Researcher: The site on this Streptomyces DUF4262 domain-containing protein mixes greasy side chains with acids, histidines and an arginine, mostly on loops. How can a nanobody cover the nonpolar parts without stranding the polar ones?

The target sequence is MVTVPPDEEGPGFAYTVGLWHSFRTPEVAMFGLDIHVMRTCLNTLGQRAAQGRTLSDGQRCTDVIAHHSLALKAVDPRWHRTFFGSAISFYRRPPFPVLEAVWPDREGHYLWQDESGHSYRKSQPWLWLEPAEHPVGVWTTPL

The starting nanobody is DVQLQASGGGSVQAGGSLRLSCVASQNTLAVYDIGWYRQVPGSQRERVALIDYEGGEVAGSVEGRFTISRDNAKNSIYLQMNNLKPEDSAVYYCRADLGGTYWGQGTQVTVSS

Co-folded model of the target and the binder:
Amino acid sequence: MVTVPPDEEGPGFAYTVGLWHSFRTPEVAMFGLDIHVMRTCLNTLGQRAAQGRTLSDGQRCTDVIAHHSLALKAVDPRWHRTFFGSAISFYRRPPFPVLEAVWPDREGHYLWQDESGHSYRKSQPWLWLEPAEHPVGVWTTPL
Amino acid sequence: DVQLQASGGGSVQAGGSLRLSCVASQNTLAVYDIGWYRQVPGSQRERVALIDYEGGEVAGSVEGRFTISRDNAKNSIYLQMNNLKPEDSAVYYCRADLGGTYWGQGTQVTVSS
């Protein structure tokens, strides 16, 4: 498990390293919540994968965080060098699949829904879009 | 199974303050909805505060006097109770919700006139 705390350049994030190697299920990344929350969510998803519950694009994962599902979205591989350096070092040779676990706002609206709040939308990147198509902001600003 | 421990109750005079704590030794409460409930004998439990991963809120009857907070590094949820009134006297329970519901043992709060 790799964790990156929040700093002046953006919110924190976390991701798994080894799920693909050990279980042939994608690695999972999560952004924009308290690091303890994200670590716990990713550990739960990793344990489910280890027990044979494969993780895939488009899944909604219940009972990982209270009252809401996490939405799994396939990460465009062009983001790997931006966020997943330890996974690149471990695997040496891409590709390795990554899913982003997207959490909804308190009312259950996800990033892509019109009802979701402006502040909430900045909390998480849209990694299923290629970088050139991603909205300009905290996740696309170089240094 | 989640094992919750609620503490911090006691006796105070009206206008005083108490801080209740809810902790778990084996589960990370950060992913749970945590509520504080109170009960007087012969009545149903009344929710006075709730906190989720985006923040907390309190019931209108205690607004401005009670505050719920979370310290994820200590795996702890707090209820700060200020300007206490005799009608706040009750057994206070914390409750944790994720796929299931788990209750802590109560802690008595007694506010004297």
């Amino acid at each position: 498990m790799v964790t990156v705390p929040p700093d002046e350049e953006g919110p924190g994030f976390a991701y798994t390293v080894g799920l693909w190697h050990s279980f042939r299920t994608p690695e999972v990344a999560m952004f924009g919540l308290d690091i303890h929350v994200m670590r716990t969510c990713l550990n739960t998803l990793g344990q489910r994968a280890a027990q044979g519950r494969t993780l895939s694009d488009g899944q909604r994962c219940t009972d990982v965080i209270a009252h809401h599902s996490l939405a799994l979205k396939a990460v465009d591989p062009r983001w790997h060098r931006t966020f997943f350096g330890s996974a690149i070092s471990f695997y040496r040779r891409p590709p390795f699949p990554v899913l982003e676990a997207v959490w909804p706002d308190r009312e259950g609206h996800y990033l892509w829904q019109d009802e979701s709040g402006h502040s909430y939308r900045k909390s998480q990147p849209w990694l299923w879009l290629e970088p050139a198509e991603h909205p300009v902001g905290v996740w696309t600003t170089p240094l | 199974d989640v094992q919750l421990q609620a503490s911090g109750g006691g006796s105070v005079q009206a206008g005083g303050s108490l801080r209740l704590s809810c902790v778990a030794s084996q589960n990370t409460l950060a992913v749970y909805d945590i509520g504080w409930y109170r009960q007087v004998p012969g009545s149903q439990r009344e929710r006075v505060a709730l906190i989720d991963y985006e923040g907390g809120e309190v019931a209108g009857s205690v607004e401005g006097r009670f505050t719920i907070s979370r310290d994820n590094a200590k795996n702890s949820i707090y209820l700060q109770m200020n300007n206490l009134k005799p009608e706040d006297s009750a057994v206070y329970y914390c409750r944790a919700d994720l796929g299931g519901t788990y209750w802590g043992q109560g802690t008595q709060v007694t506010v004297s006139s």

Modeller: All the structures and binding effects here are predictions and may be mistaken. Numbering is sequential along each chain, not an antibody scheme. Each mutant is compared with the parent sequence, the best design so far.

Researcher: Would the binder bind better or worse after Y53N and L98W?

Modeller: Much worse, apparently, with no reliable pose predicted. In the parent, CDR2's Tyr53 lies against target Leu33, Ile65, His68 and Trp103 and hydrogen-bonds to the Pro104 backbone. CDR3's Leu98 touches target Asp63, Ile65 and Ala66. Asparagine probably cannot replace the ring, and tryptophan may be too bulky.

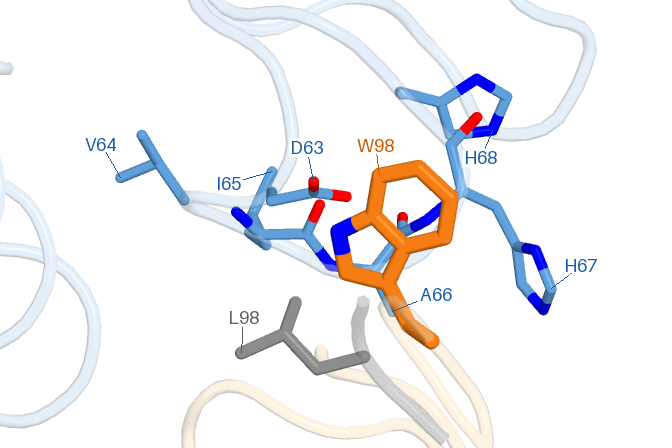
L98W overlaid on the parent's pose near target Asp63, Ile65 and Ala66, with the old side chain gray, the new one orange and target residues blue. These views use one predicted model apiece and draw its polar contacts as dashes; the text goes by what most predictions agree on, which may be fewer bonds.

Researcher: Is the Y53D, D97N mutant predicted to improve on the parent sequence?

Modeller: No, it is a large step backward, with no dependable pose. Asp97 in CDR3 only grazes target Ala66, so suspicion falls on Asp53, which would put a charge in largely nonpolar surroundings.

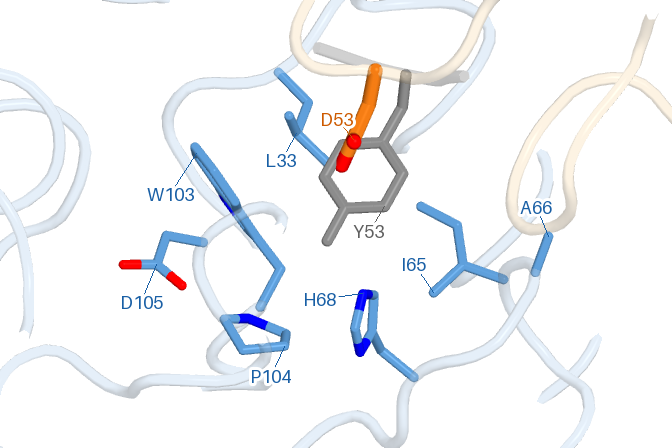
Y53D overlaid on the parent's pose near target Leu33, Ile65 and Trp103.

Researcher: Would the V31T, Y53F mutant bind less well than its parent?

Modeller: Yes, far less well in the prediction, and its placement is uncertain. CDR1's Val31 nestles against target Val37, Thr40 and Ile65 and makes a backbone-to-backbone hydrogen bond with Ala66. Threonine adds a hydroxyl to that greasy spot, while phenylalanine removes the one available to bond with Pro104. Either could be costly.

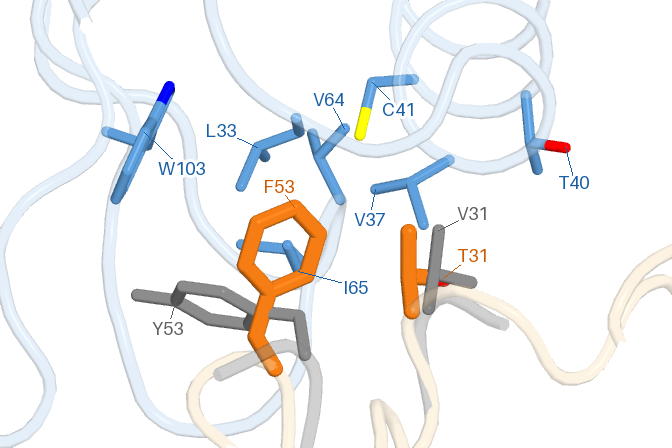
Y53F and V31T overlaid on the parent's pose near target Val37, Ile65 and Trp103.

Researcher: Do T28A and D52N give the binder better affinity?

Modeller: No, predicted affinity is poorer, and no pose is convincing. The parent's Thr28, in CDR1, rests on target Thr40, and its Asp52, in CDR2, forms a salt bridge with target Arg106. Alanine offers less surface, and neutral asparagine cannot pair charges.

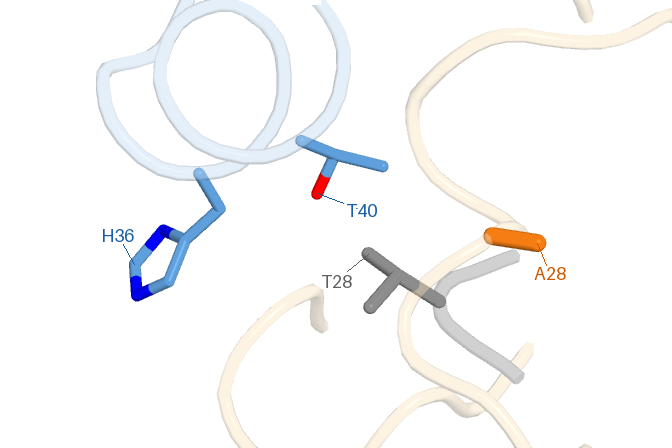
T28A overlaid on the parent's pose near target His36 and Thr40.

Researcher: Verdict on A30P with V31T?

Modeller: Strongly detrimental, as modelled, with the pose unresolved. The parent's Ala30 touches target Val37, and proline there could distort CDR1. This is also another poor result involving Thr31, though neither mutant isolates it.

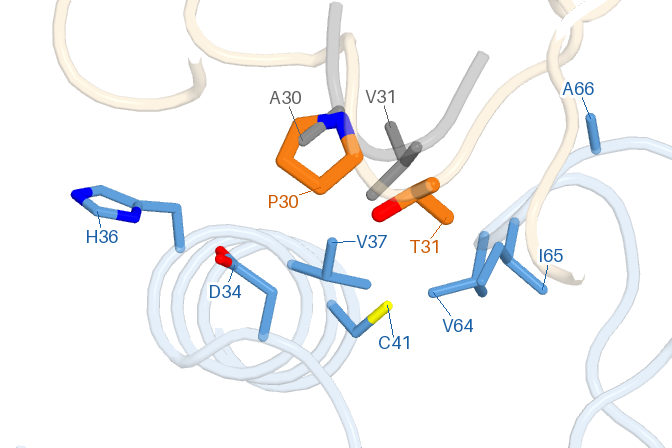
V31T and A30P overlaid on the parent's pose near target His36, Val37 and Ile65.

Researcher: Would binding be better or worse after E54L and D97F?

Modeller: Much better, by prediction, so this becomes the parent sequence. Glu54 in CDR2 lay against target Asp105 and Arg106. Leu54 gives up a hydrogen bond to the Arg106 backbone but keeps both neighbours and adds Trp103. Binder Phe97 now rests on target His67, while binder Asp33 leaves Ala66. Added nonpolar contact and the removal of two acids from an acid-bearing site could both help.

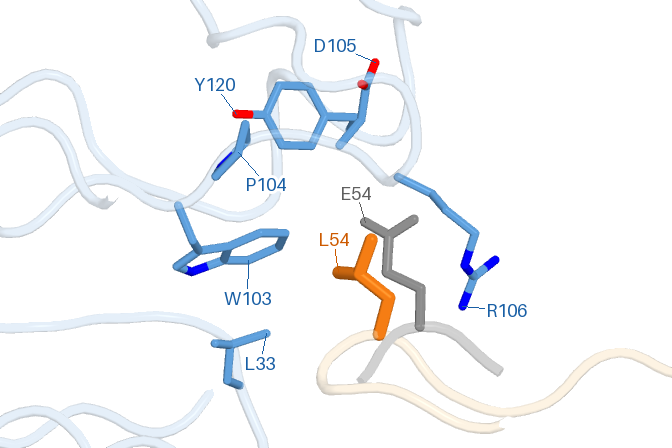
E54L beside target Trp103, Asp105 and Arg106.

Researcher: Is the D33S, F97E mutant expected to be an improvement?

Modeller: Yes, an improvement in the prediction, and both swaps carry forward. CDR1's Ser33 touches and hydrogen-bonds to target His67 as aspartate did, without the charge. Glu97 only brushes Ala66 and His67, so the ring seems dispensable. Binder Ala30 gains target His36, and Leu54 takes over from Gly55 in bonding to Arg106 through its backbone, though binder Glu57 loses a salt bridge to that arginine. The contacts do not clearly explain the gain.

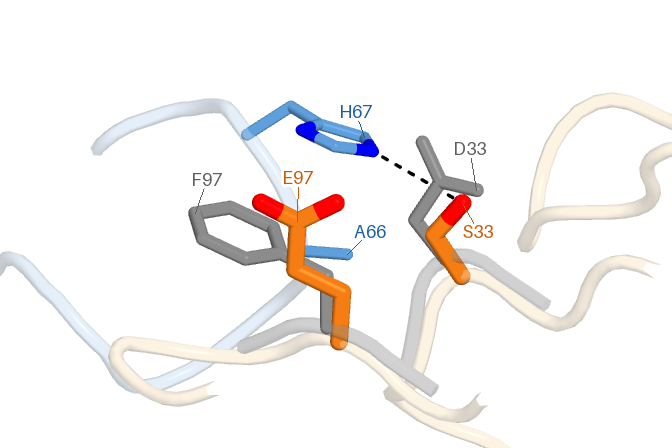
D33S and F97E beside target Ala66 and His67.

Researcher: Would T28I with S33L bind less well than this parent?

Modeller: Yes, less well, as computed. Binder Ile28 no longer holds target Thr40, and Leu33 touches target His67 but cannot hydrogen-bond through its side chain. Binder Glu97 picks up a bond to His67, apparently without making up for the losses.

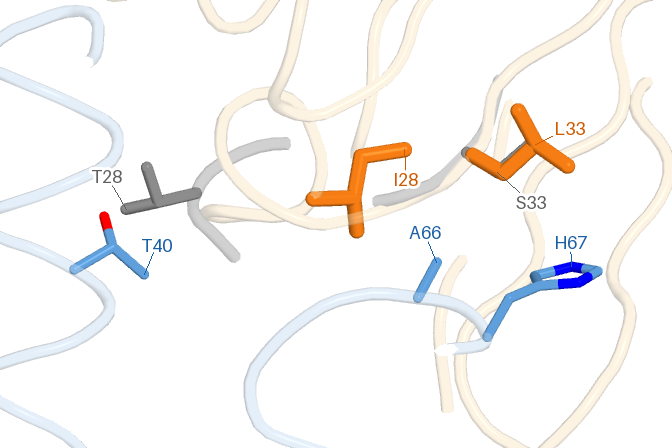
S33L and T28I beside target Thr40, Ala66 and His67.

Researcher: Do Y32I and L54Q bring better affinity?

Modeller: No, far poorer predicted affinity. CDR1's residue 32 skims target Ala66 either way. Binder Gln54 keeps target Trp103 and Arg106 but loses Asp105 and the backbone hydrogen bond. Binder Thr28 and Ser33 also lose their partners, so Tyr32 may be supporting its own loop.

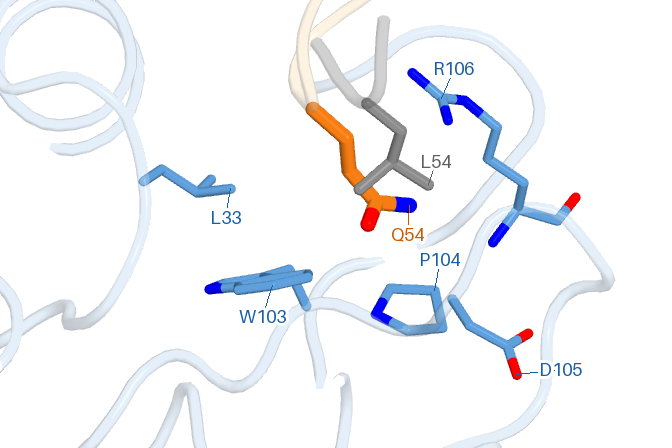
L54Q beside target Trp103, Asp105 and Arg106.

Researcher: What is the verdict on A30W and L98T?

Modeller: Detrimental, in the model. Binder Trp30 reaches only the target residues alanine already did, His36 and Val37. Thr98 loses leucine's hold on target Asp63 and Ile65, probably being too short. Binder Thr28 and Val31 also slip from target Thr40 and Val37.

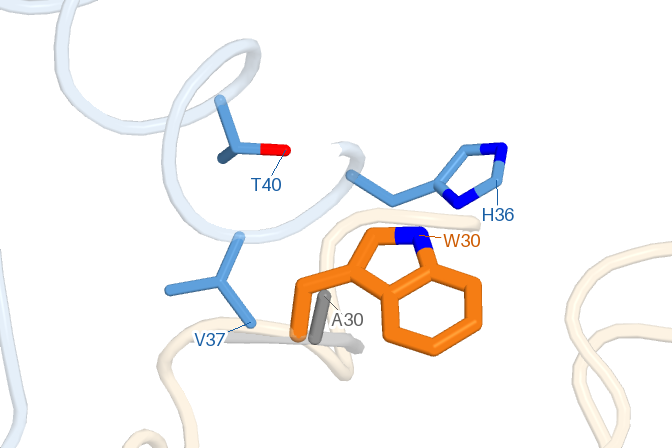
A30W beside target His36, Val37 and Thr40.

Researcher: Better or worse binding after L54K and L98F?

Modeller: Far worse, the prediction says, with no trustworthy pose. Lysine would bring a positive charge beside target Arg106, where leucine sat. Phenylalanine may fit poorly in leucine's place against target Asp63 and Ile65.

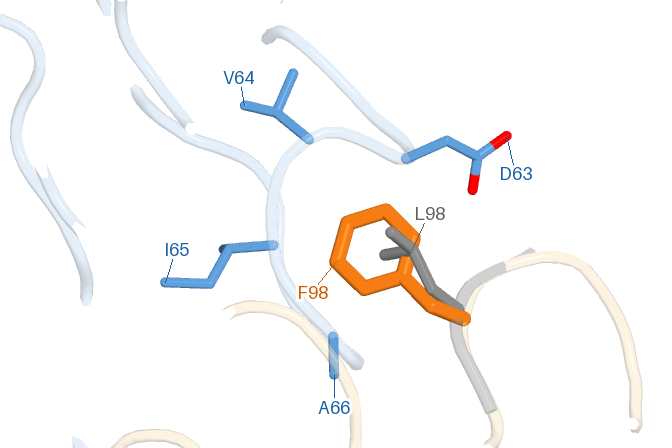
L98F overlaid on the parent's pose near target Asp63, Ile65 and Ala66.

Researcher: Does the S33D, L98V mutant improve on the parent?

Modeller: No, it is predicted to be a big step back. Binder Asp33 keeps serine's contact and hydrogen bond with target His67, whereas Val98 loses steady contact with the target. Valine is nonpolar but short, suggesting that reach matters here. Restoring an acid at 33 while Glu97 is present may also cost something.

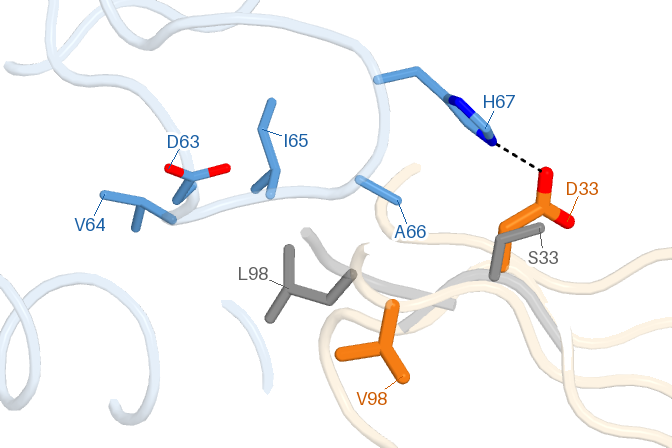
S33D and L98V beside target Asp63, Ile65 and His67.

Researcher: Would A30N with D52E bind less well?

Modeller: Yes, much less well by prediction, and no pose is secure. Asn30 brings a polar group to alanine's spot by target His36 and Val37. Glu52 keeps the charge, but its extra length may misalign the salt bridge with target Arg106.

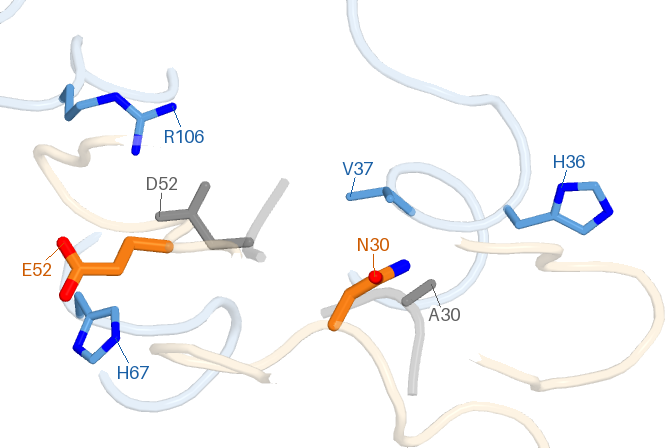
A30N and D52E overlaid on the parent's pose near target His36, Val37 and Arg106.

Researcher: Is affinity better with Y32M and L54M?

Modeller: No, computed affinity is poorer. Binder Met54 retains target Trp103, Asp105 and Arg106 but lacks the backbone hydrogen bond, and its flexibility may make for a looser fit. Met32 hardly meets target Ala66, like tyrosine, yet binder Thr28 again leaves Thr40.

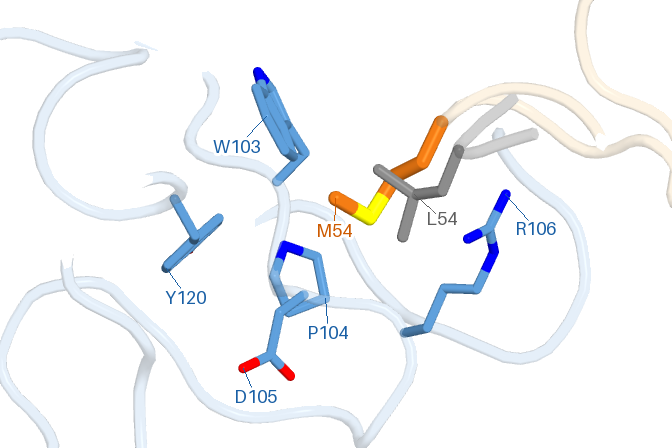
L54M beside target Trp103, Asp105 and Arg106.

Researcher: And the verdict on T28I with G55M?

Modeller: Predicted to be very detrimental. CDR2's Gly55 scarcely touches target Arg106, whereas Met55 lies against it and bonds through its backbone. But binder Leu54 loses its own bond there, and Ile28 again misses target Thr40. The loop may need glycine's flexibility, though the contacts alone don't explain so large a drop.

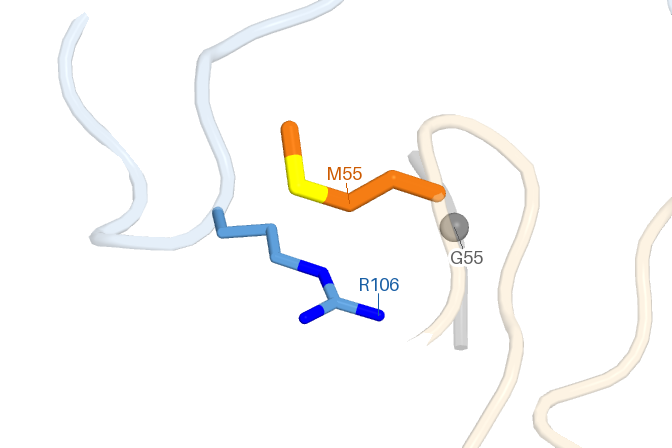
G55M beside target Arg106.

Researcher: Would it bind better or worse after Y32V and Y53F?

Modeller: Much worse, as modelled. Binder Phe53 keeps all of tyrosine's packing partners but loses the hydrogen bond to target Pro104, suggesting that the hydroxyl matters. Val32 remains marginal at target Ala66, while binder Thr28, Val31 and Ser33 each lose an interaction, so CDR1 may share the blame.

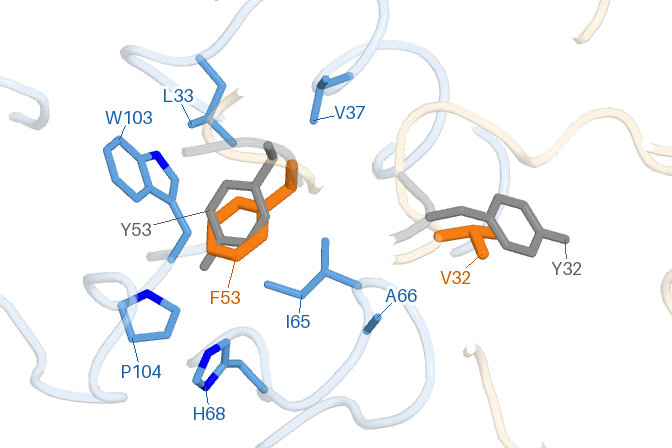
Y53F and Y32V beside target Ala66, Trp103 and Pro104.

Researcher: Is A30W with E97N predicted to be an improvement?

Modeller: No, a step backward. Binder Trp30 again finds nothing beyond target His36 and Val37. Asn97 drops glutamate's faint touch on target His67 and still grazes Ala66. Binder Tyr53 loses target His68, perhaps because the bulky tryptophan shifts the nanobody.

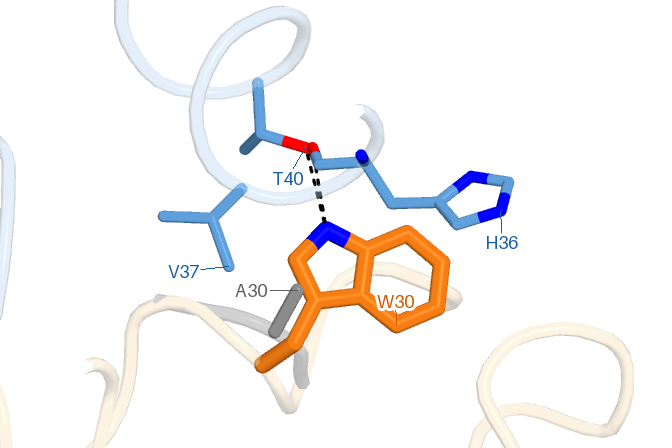
A30W beside target His36, Val37 and Thr40.

Researcher: Would the V31L, G99L mutant bind less well than the parent?

Modeller: Yes, less well in the prediction. Binder Leu31 keeps target Thr40 and the Ala66 backbone bond but trades Val37 and Ile65 for Cys41 and Val64. CDR3's Leu99 settles on target Asp63, which glycine only brushed. Binder Ala30 loses His36 and Ser33 loses His67, so the added bulk may displace CDR1.

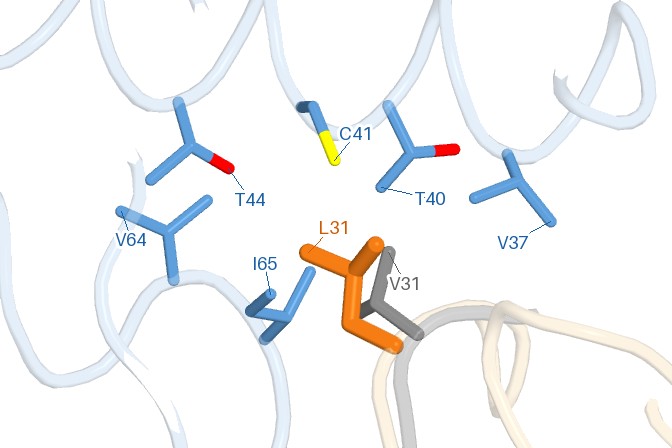
V31L among target Val37, Thr40, Cys41, Val64 and Ile65.

Researcher: Which design is best overall?

Modeller: The one carrying D33S, E54L and D97E, the last reached by way of phenylalanine. It is predicted to bind far better than the start, with moderate confidence in its interface.

Its sequence is DVQLQASGGGSVQAGGSLRLSCVASQNTLAVYSIGWYRQVPGSQRERVALIDYLGGEVAGSVEGRFTISRDNAKNSIYLQMNNLKPEDSAVYYCRAELGGTYWGQGTQVTVSS

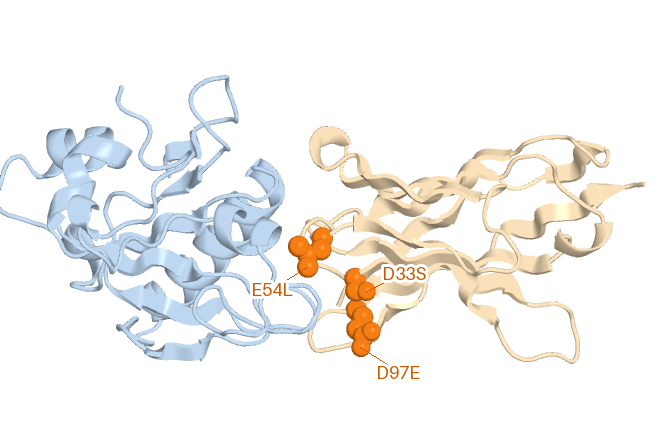
The final complex, with the target pale blue, the binder pale orange and side chains that differ from the start as orange spheres.

Researcher: What does this target want from a binder?

Modeller: Since every swap came paired, the lessons for single positions are inferences. In CDR2, the predictions favor Tyr53, with its ring against target Leu33, Ile65, His68 and Trp103 and its hydrogen bond to Pro104. Beside it they favor a short acid, Asp52, for target Arg106, and nonpolar Leu54 across Trp103, Asp105 and Arg106.

In CDR1, they favor compact Thr28, Ala30 and Val31 against the target helix bearing His36, Val37 and Thr40, and a small hydrogen-bonding Ser33 at His67. CDR3's Leu98 seems the size to reach target Asp63 and Ile65, while position 97 needs little contact. Framework Asn72 adds a hydrogen bond to target Asp34.

They disfavor extra bulk at binder positions 30 and 31, shorter or aromatic residues at 98, and charged or polar ones at 54. They also disfavor replacing Tyr53, or even Tyr32 and Gly55, which hardly touch the target but may shape the loops that do.